Antibody substitutions at the surface of a Pleckstrin homology domain

A surface that mixes greasy side chains with exposed polar groups poses a double problem: a binder must cover the first while supplying partners for the second as water is displaced. The site considered here, on a bacterial Pleckstrin homology domain-containing protein from Aurantimicrobium, combines a partly aromatic helix, a serine-rich loop and neighboring strands. The binder is an antibody Fv. All structures and binding outcomes described are computed, not measured.

Target sequence: MPVVTLTNSTLHVEMSFWERVGSLSSNISIPLTSVVHATDDPTFIRHGLGFRVGGTGMPGFIAEGHFRKNGNRIFANWRRGEQVIVIELQGQKWDKLAIGCTDAKALATEINTAIAGLANN

Starting Fv: VH: QVQLVQSGAEVKKPGASVKVSCKASGYTFTDSAINWVRQAPGQGLEWMGWIDNDSGYTNYAQKVQGRVTMTADTSTSTAYMDLRSLRSDDTAVYYCARLGEGEDDGDSLIIDVWGQGTTVTVSS VL: DIVMTQTPLSLSVTPGQPASISCKSSQSLEEINPSTGLYWYLQKPGQPPQLLIYEVSNRFSGVPDRFSGSGSGTDFTLKISRVEAEDVGIYYCMQFADLPLTFGQGTKVEIK

Backbone model:
């Protein structure tokens, strides 16, 4: 399962070797200033991804790769049984990240709190 | 000290099968995939597929789908490529190559270590 | 499948002079996969391929700084600032944006 972490001013998506192989991707690092918001959206895998342009997909089981919907570039790394966090970005190679996690609500709160902290600077 | 050592040259008749071995050393075998790439005489490189050494899952190039089986024996750290129903146009040098990680910040996927190659000649 | 087309197919270079090899993909690699890109290999006579450049511009460990990669979209270039005798062989570009992995047809580099 991917690991989403925050360091000082950077959001990281760290993936195992096999998660990188399945999504044909390196680890992802995003400056927090480029993060618009995060949500726990349990329907996003079914309704939000659009069509797959690369990586691995088995509808209902695996979404690992590169997706396009309405001109948006979407990176997904999720497997059945995981919750999903949706992270909206600006000015990056990806417009959205859909990442499997254990507690999407807690993670969304952590990310949105960190973004709010930047605004107070 | 990461090394891939392949089995020796083989001469086969059309319709036969060949099984090439690739023994890994100097790293944790189950932390990687093994690619198989072939090169016909005087020609370029052709990817045949890869195997996940841990799970045994494979991805085969369409051109060899149905004729190839890739396996891994974790107890001996050895990958195998079995090509069946050989034809004269299967004459090539067959390489195994490790899917590894770059030293960049993103841990990029790279194919970094190659075996010495195994010549397979298919002739009547 | 993504087709990779190299030009030229052959180069004959005076030692110490620069060399440049072009690789074009049939589809934009960064549109398919913004994270994964274009790779360069050298196959010296009688040897397996060896990695030179990964993800367009990163030199692999131990590769001399006279080798550099650049490009984006469909157009990629390998440059050798000063060709040496040990640089002789066949250069291949490879894409890893999508499966199957595909190689260019190769560029043979020789010393004049």
């Amino acid at each position: 399962m991917p690991v989403v972490t925050l360091t000082n001013s950077t959001l990281h998506v760290e993936m195992s070797f096999w998660e990188r192989v399945g999504s044909l991707s390196s680890n992802i690092s995003i400056p927090l200033t480029s993060v618009v918001h995060a949500t726990d959206d349990p329907t996003f895998i079914r309704h939000g991804l659009g069509f797959r342009v690369g990586g691995t997909g088995m509808p209902g089981f695996i979404a690992e790769g590169h997706f396009r919907k309405n001109g948006n570039r979407i990176f997904a790394n999720w497997r059945r049984g995981e919750q999903v966090i949706v992270i909206e970005l600006q000015g990056q190679k990806w417009d959205k990240l859909a990442i499997g996690c254990t507690d999407a609500k807690a993670l969304a709160t952590e990310i949105n709190t960190a973004i709010a902290g930047l605004a107070n600077n | 000290q990461v090394q891939l050592v392949q089995s020796g040259a083989e001469v086969k008749k059309p319709g036969a099968s060949v099984k090439v071995s690739c023994k890994a050393s100097g790293y944790t075998f189950t932390d990687s995939a093994i690619n198989w790439v072939r090169q016909a005489p005087g020609q370029g490189l052709e990817w045949m597929g890869w195997i996940d050494n841990d799970s045994g899952y494979t991805n085969y190039a369409q051109k060899v789908q149905g004729r190839v089986t890739m396996t891994a024996d974790t107890s001996t750290s050895t990958a195998y490529m079995d090509l069946r129903s050989l034809r004269s146009d299967d004459t090539a040098v067959y390489y195994c190559a490790r899917l590894g990680e770059g030293e960049d910040d993103g841990d990029s996927l790279i194919i970094d270590v190659w075996g010495q190659g195994t010549t397979v000649t298919v002739s009547s | 499948d993504i087709v990779m087309t190299q030009t030229p197919l052959s180069l004959s270079v005076t030692p110490g002079q620069p060399a440049s090899i072009s690789c074009k993909s049939s589809q934009s690699l960064e549109e398919i996969n913004p994270s994964t890109g274009l790779y360069w290999y050298l196959q010296k006579p009688g040897q397996p391929p060896q990695l030179l450049i990964y993800e367009v511009s990163n030199r692999f460990s131990g590769v001399p700084d006279r080798f550099s990669g650049s490009g984006s979209g469909t157009d990629f270039t390998l440059k050798i600032s000063r060709v040496e005798a040990e640089d002789v062989g066949i250069y291949y570009c490879m894409q890893f944006a999508d499966l199957p992995l595909t190689f260019g047809q190769g560029t043979k580099v020789e010393i004049k």

Numbering is sequential along each chain. Antibody residues are marked heavy or light, and all others belong to the target. Each candidate is compared with the parent, the best design so far. The first parent, the starting Fv, cannot be placed reliably on the target.

Heavy A33Y, in CDR-H1, is expected to enhance affinity and is carried forward. The complex is now well defined, with the tyrosine lying against Phe17, Trp18 and Val21 of the target helix. Its ring probably covers a hydrophobic patch that the methyl group of alanine cannot span.

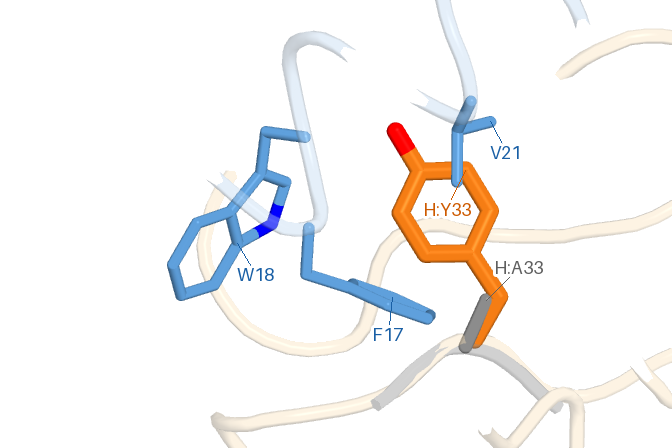
Heavy A33Y beside target Phe17, Trp18 and Val21, with the old side chain gray, the new one orange and target residues blue. These views use one predicted model apiece and draw its polar contacts as dashes; the text follows the consensus of the predictions, so the two can differ.

With heavy D31Y + E101S, predicted binding is greatly reduced, and the parent stays. Heavy Asp31 in CDR-H1 only grazes Phe17 and Trp18 in the parent, while heavy Glu101 in CDR-H3 forms a salt bridge with Arg20. The candidate has no dependable binding geometry. Serine may be too short to partner the arginine, but the added tyrosine could also be responsible.

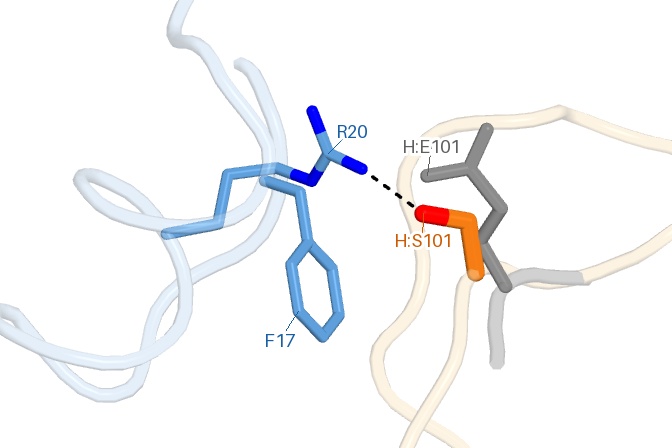
Heavy E101S with target Phe17 and Arg20.

Heavy D52N + light S35D is favored by the calculation and becomes the parent. In CDR-H2, heavy Asn52 rests against Trp18, which the aspartate hardly reaches; a neutral amide may be easier to bury beside an indole. In CDR-L1, light Asp35 replaces a glancing contact with hydrogen bonds to the backbone and side chain of Ser26. These gains apparently outweigh a lost backbone hydrogen bond from light Ile32 to His66.

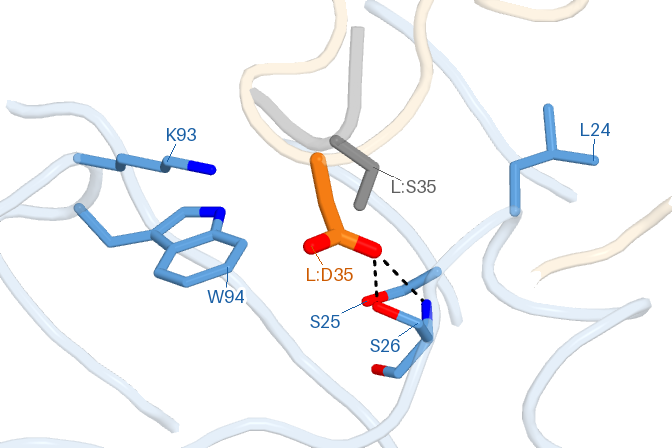
Light S35D with target Leu24, Ser25, Ser26, Lys93 and Trp94.

Heavy S32A + S108Y + light P34Y is expected to reduce affinity and is set aside. The heavy serines, in CDR-H1 and CDR-H3, merely brush Phe17 and Ser26 respectively, whereas light Pro34 in CDR-L1 sits against Lys93 and Trp94. The candidate's placement is uncertain, so crowding by either tyrosine remains a conjecture.

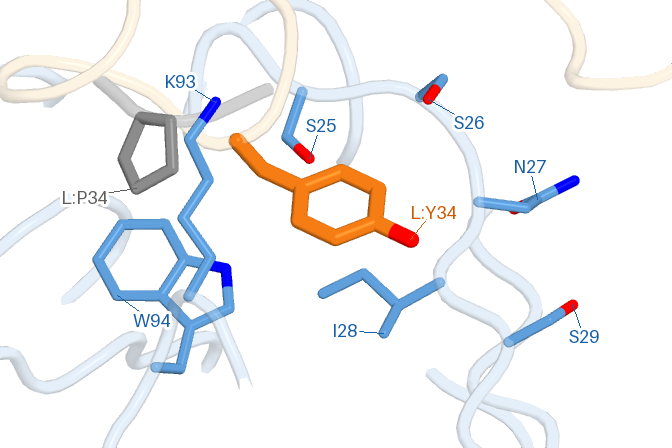
Light P34Y with target Ser25 through Ser29, Lys93 and Trp94.

Predicted binding is improved by heavy G106D + light F96R + D98Q, and all three are kept. In CDR-L3, light Arg96 preserves the phenylalanine's contact with Leu24 and adds a hydrogen bond to its backbone. Light Gln98 bonds to the Val53 backbone, where the aspartate only skims the surface. Both new side chains are donors, which plausibly suits exposed carbonyls. In CDR-H3, heavy Asp106 loses the glycine's backbone bond with Asn27, but heavy Asp107 engages that residue instead. Elsewhere, heavy Asp54 gains contact with Trp18 and heavy Leu99 leaves Phe17.

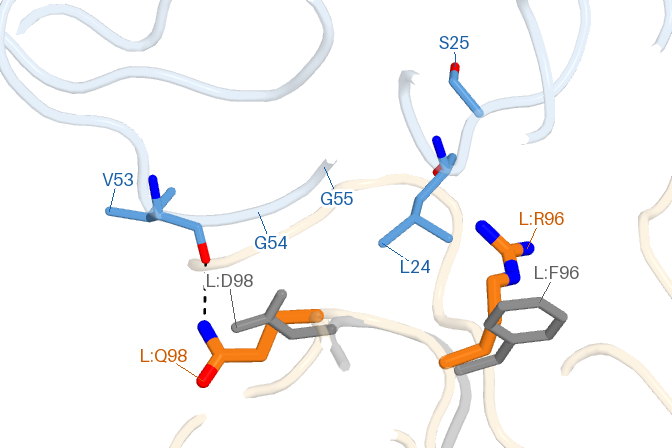
Light D98Q and F96R with target Leu24, Ser25, Val53, Gly54 and Gly55.

Heavy S32L + light P34I + A97G is strongly disfavored by the calculation and is dropped. Heavy Leu32 meets Phe17 more fully than serine does, and light Ile34 touches Ile28 and Trp94 while its backbone bonds to Lys93, as do those of light Glu30 and Asn33. Position 97 in light CDR-L3 stays peripheral. However, heavy Leu109 and light Arg96 lose their packing with Leu24, and light Ile32 leaves Val53. Removing a proline and adding a glycine may loosen the loops that support these contacts.

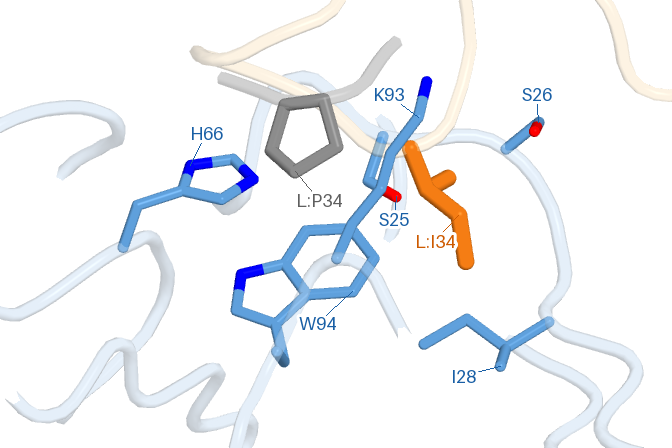
Light P34I with target Ser25, Ser26, Ile28, His66, Lys93 and Trp94.

For light D35T + L99T, predicted binding is reduced, leaving the parent in place. Light Thr35 bonds to the Leu24 backbone and touches Ser25 and Trp94, but gives up the aspartate's hydrogen bonds to Ser25 and the Ser26 backbone. A single hydroxyl may serve this loop less well than a carboxylate. Light position 99, in CDR-L3, makes only faint contact either way, and light Ile32 again separates from Val53.

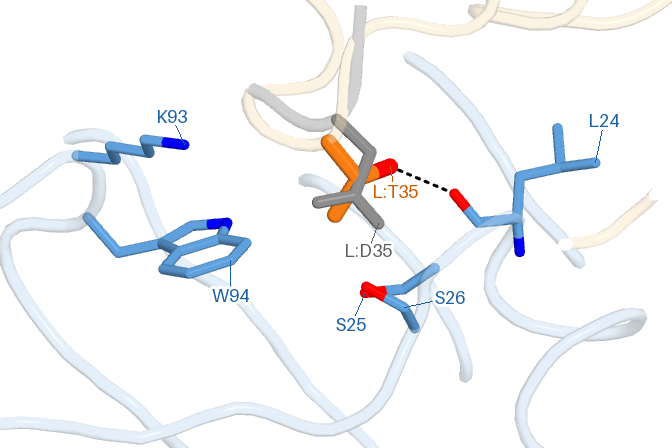
Light D35T with target Leu24, Ser25, Ser26, Lys93 and Trp94.

Heavy T30Q + E101N is expected to enhance affinity and is adopted. Heavy position 30, in CDR-H1, remains at the fringe of Trp18. Heavy Asn101 exchanges the glutamate's salt bridge for a hydrogen bond to Arg20 and loses its contact with Phe17, while heavy Leu109 leaves Leu24. The contacts do not explain the gain, but the salt bridge is evidently dispensable in the model.

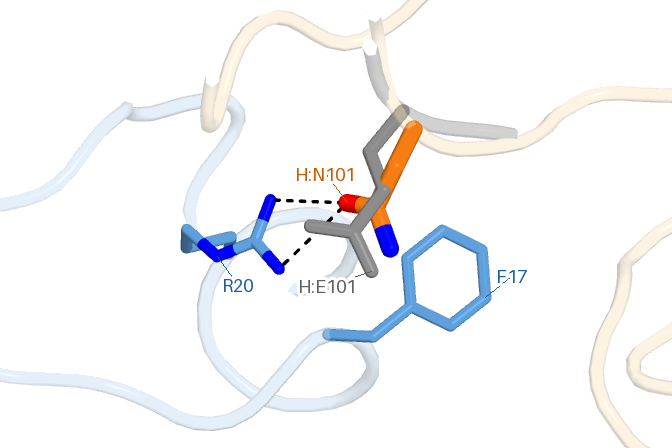
Heavy E101N with target Phe17 and Arg20.

Heavy N52D + G100H + light D35S sharply reduces predicted binding and is not retained. The two reversions remove the amide beside Trp18 and the carboxylate bonded to Ser25 and Ser26, while histidine adds bulk at a CDR-H3 glycine just touching Phe17. No reliable complex emerges, and the three effects cannot be separated.

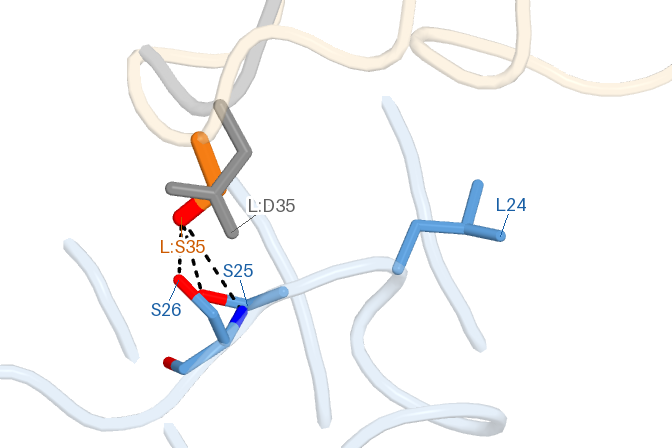
Light D35S with target Leu24, Ser25 and Ser26.

The calculation strongly disfavors heavy Y33W + N52S + S108P, so the parent stands. Heavy Trp33 covers the same three helix residues as tyrosine, and heavy Ser52 hydrogen-bonds to Trp18 instead of resting on it. Heavy Pro108 loses the serine's marginal contact with Arg20. Heavy Tyr57 and Leu109 gain contacts with Thr56 and Leu24 respectively, but heavy Asp54 leaves Trp18 and heavy Asp107 no longer lies against Arg20 and Ser26. The larger ring or the proline's constrained backbone may displace these neighbors.

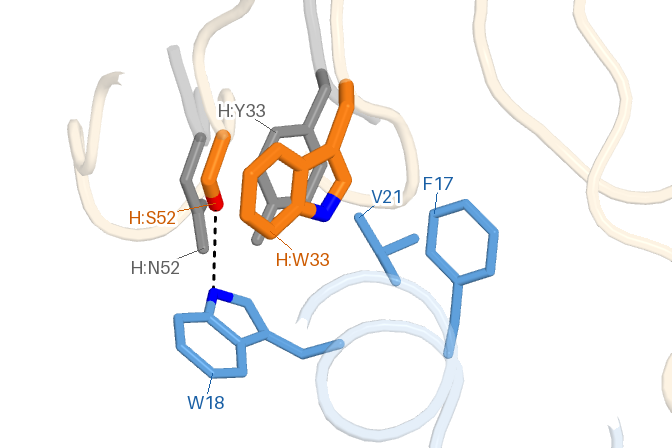
Heavy Y33W and N52S with target Phe17, Trp18 and Val21.

Heavy D31W + G100W + light N33Q is expected to reduce affinity substantially and is discarded. Heavy Trp31 makes fuller contact with Trp18 than aspartate does, but heavy Trp100 reaches Phe17 no better than glycine. In CDR-L1, light Gln33 keeps the asparagine's bond to the Leu24 backbone and still touches His66, yet no longer hydrogen-bonds to it. The longer amide may be misaligned, although one lost bond hardly explains so large a drop.

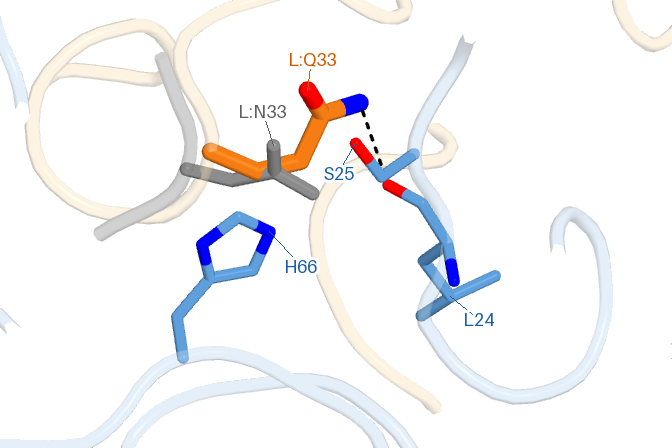
Light N33Q with target Leu24, Ser25 and His66.

Predicted binding is reduced with heavy G100K + S108T + light D35H, and the parent is unchanged. Neither heavy position makes more than slight contact, before or after. Light His35 retains bonds to Ser25 and the Ser26 backbone and reaches Trp94, but lacks the aspartate's bond to the Ser26 side chain. Light Arg96 also loses its hold on Leu24. Three different replacements of heavy Gly100 have now appeared in disfavored candidates, suggesting that CDR-H3 benefits from its compactness or flexibility.

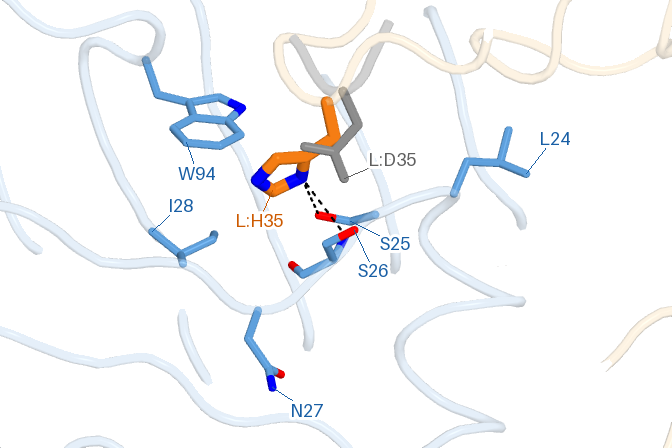
Light D35H with target Leu24 through Ile28 and Trp94.

Heavy Y57R + L99I + D107I is favored by the calculation and is carried forward. Heavy position 57, in CDR-H2, stays marginal near Gly57. In CDR-H3, heavy Ile99 touches both Phe17 and Val21, where leucine reaches only Val21. Heavy Ile107 keeps a backbone bond to Arg20 but surrenders the aspartate's other contacts, including bonds to Asn27. The loop appears to resettle: heavy Asp105 and Asp106 form backbone bonds with Arg20 and Asn27 respectively, heavy Asn101 trades Arg20 for Phe17, and heavy Leu109 leaves both. Better coverage of the helix by isoleucine may contribute.

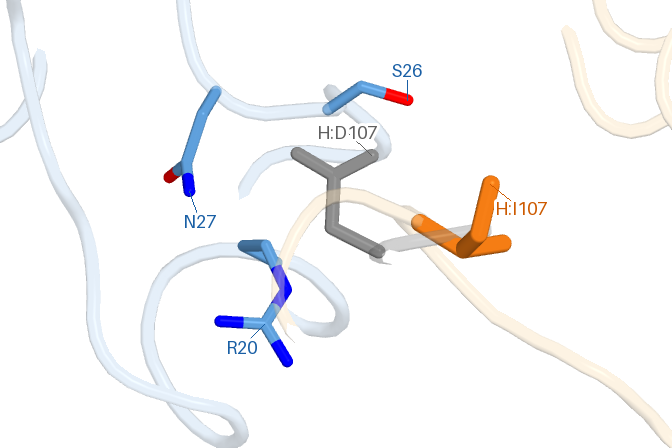
Heavy D107I with target Arg20, Ser26 and Asn27.

Heavy D31T + D106E is expected to reduce affinity and is not adopted. Heavy Thr31 sits closer against Trp18, but heavy Glu106 holds none of the aspartate's hydrogen bonds with Ser26 and Asn27. Heavy Ser108 also loses Leu24 and its bonds to the Arg20 and Ser25 backbones. One extra methylene may be enough to unsettle this polar network.

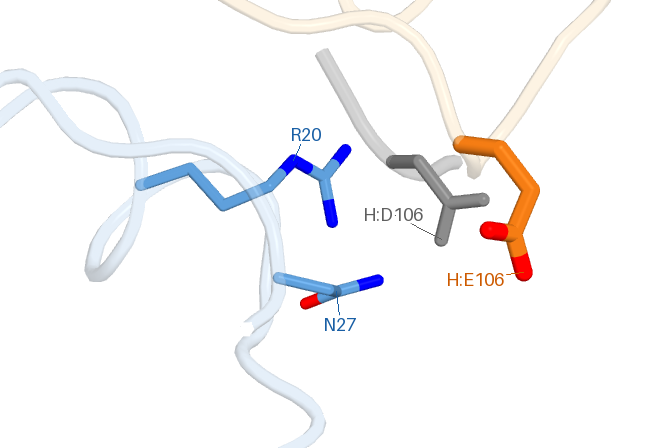
Heavy D106E with target Arg20 and Asn27.

The best design therefore carries heavy T30Q + A33Y + D52N + Y57R + L99I + E101N + G106D + D107I and light S35D + F96R + D98Q. Its predicted binding is far better than that of the starting Fv, and its interface is modelled with confidence.

Final Fv: VH: QVQLVQSGAEVKKPGASVKVSCKASGYTFQDSYINWVRQAPGQGLEWMGWINNDSGRTNYAQKVQGRVTMTADTSTSTAYMDLRSLRSDDTAVYYCARIGNGEDDDISLIIDVWGQGTTVTVSS VL: DIVMTQTPLSLSVTPGQPASISCKSSQSLEEINPDTGLYWYLQKPGQPPQLLIYEVSNRFSGVPDRFSGSGSGTDFTLKISRVEAEDVGIYYCMQRAQLPLTFGQGTKVEIK

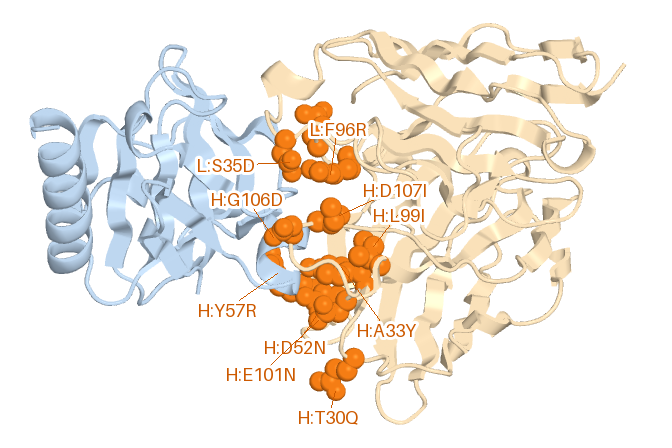
The whole final complex, with the target pale blue, the binder pale orange and side chains that differ from the start shown as orange spheres.

Against this target, the predictions favor hydrophobic cover for Phe17, Trp18 and Val21, supplied by heavy Tyr33, Trp50, Ile99 and Leu109, with neutral amides at heavy 52 and 101. Only the tyrosine's benefit is shown in isolation. Along Arg20 and Leu24 through Asn27, they favor short polar side chains and backbone hydrogen bonding, from heavy residues 105 to 108, notably Asp106 and Ser108, and from light Asp35. Light Arg96 and Gln98 offer donors to the Leu24 and Val53 backbones, light Asn33 bridges Leu24 and His66, and light Pro34 fits against Lys93 and Trp94.

The calculations argue against bulk at heavy Gly100, replacement of heavy Ser108 or light Pro34 or Asp35, and lengthening of heavy Asp106 or light Asn33, although each change is tested only alongside others. Extra hydrophobic contact at heavy 31 or 32 never accompanies a predicted gain, so the modelled preference is for covering the helix while preserving the hydrogen bonds beside it.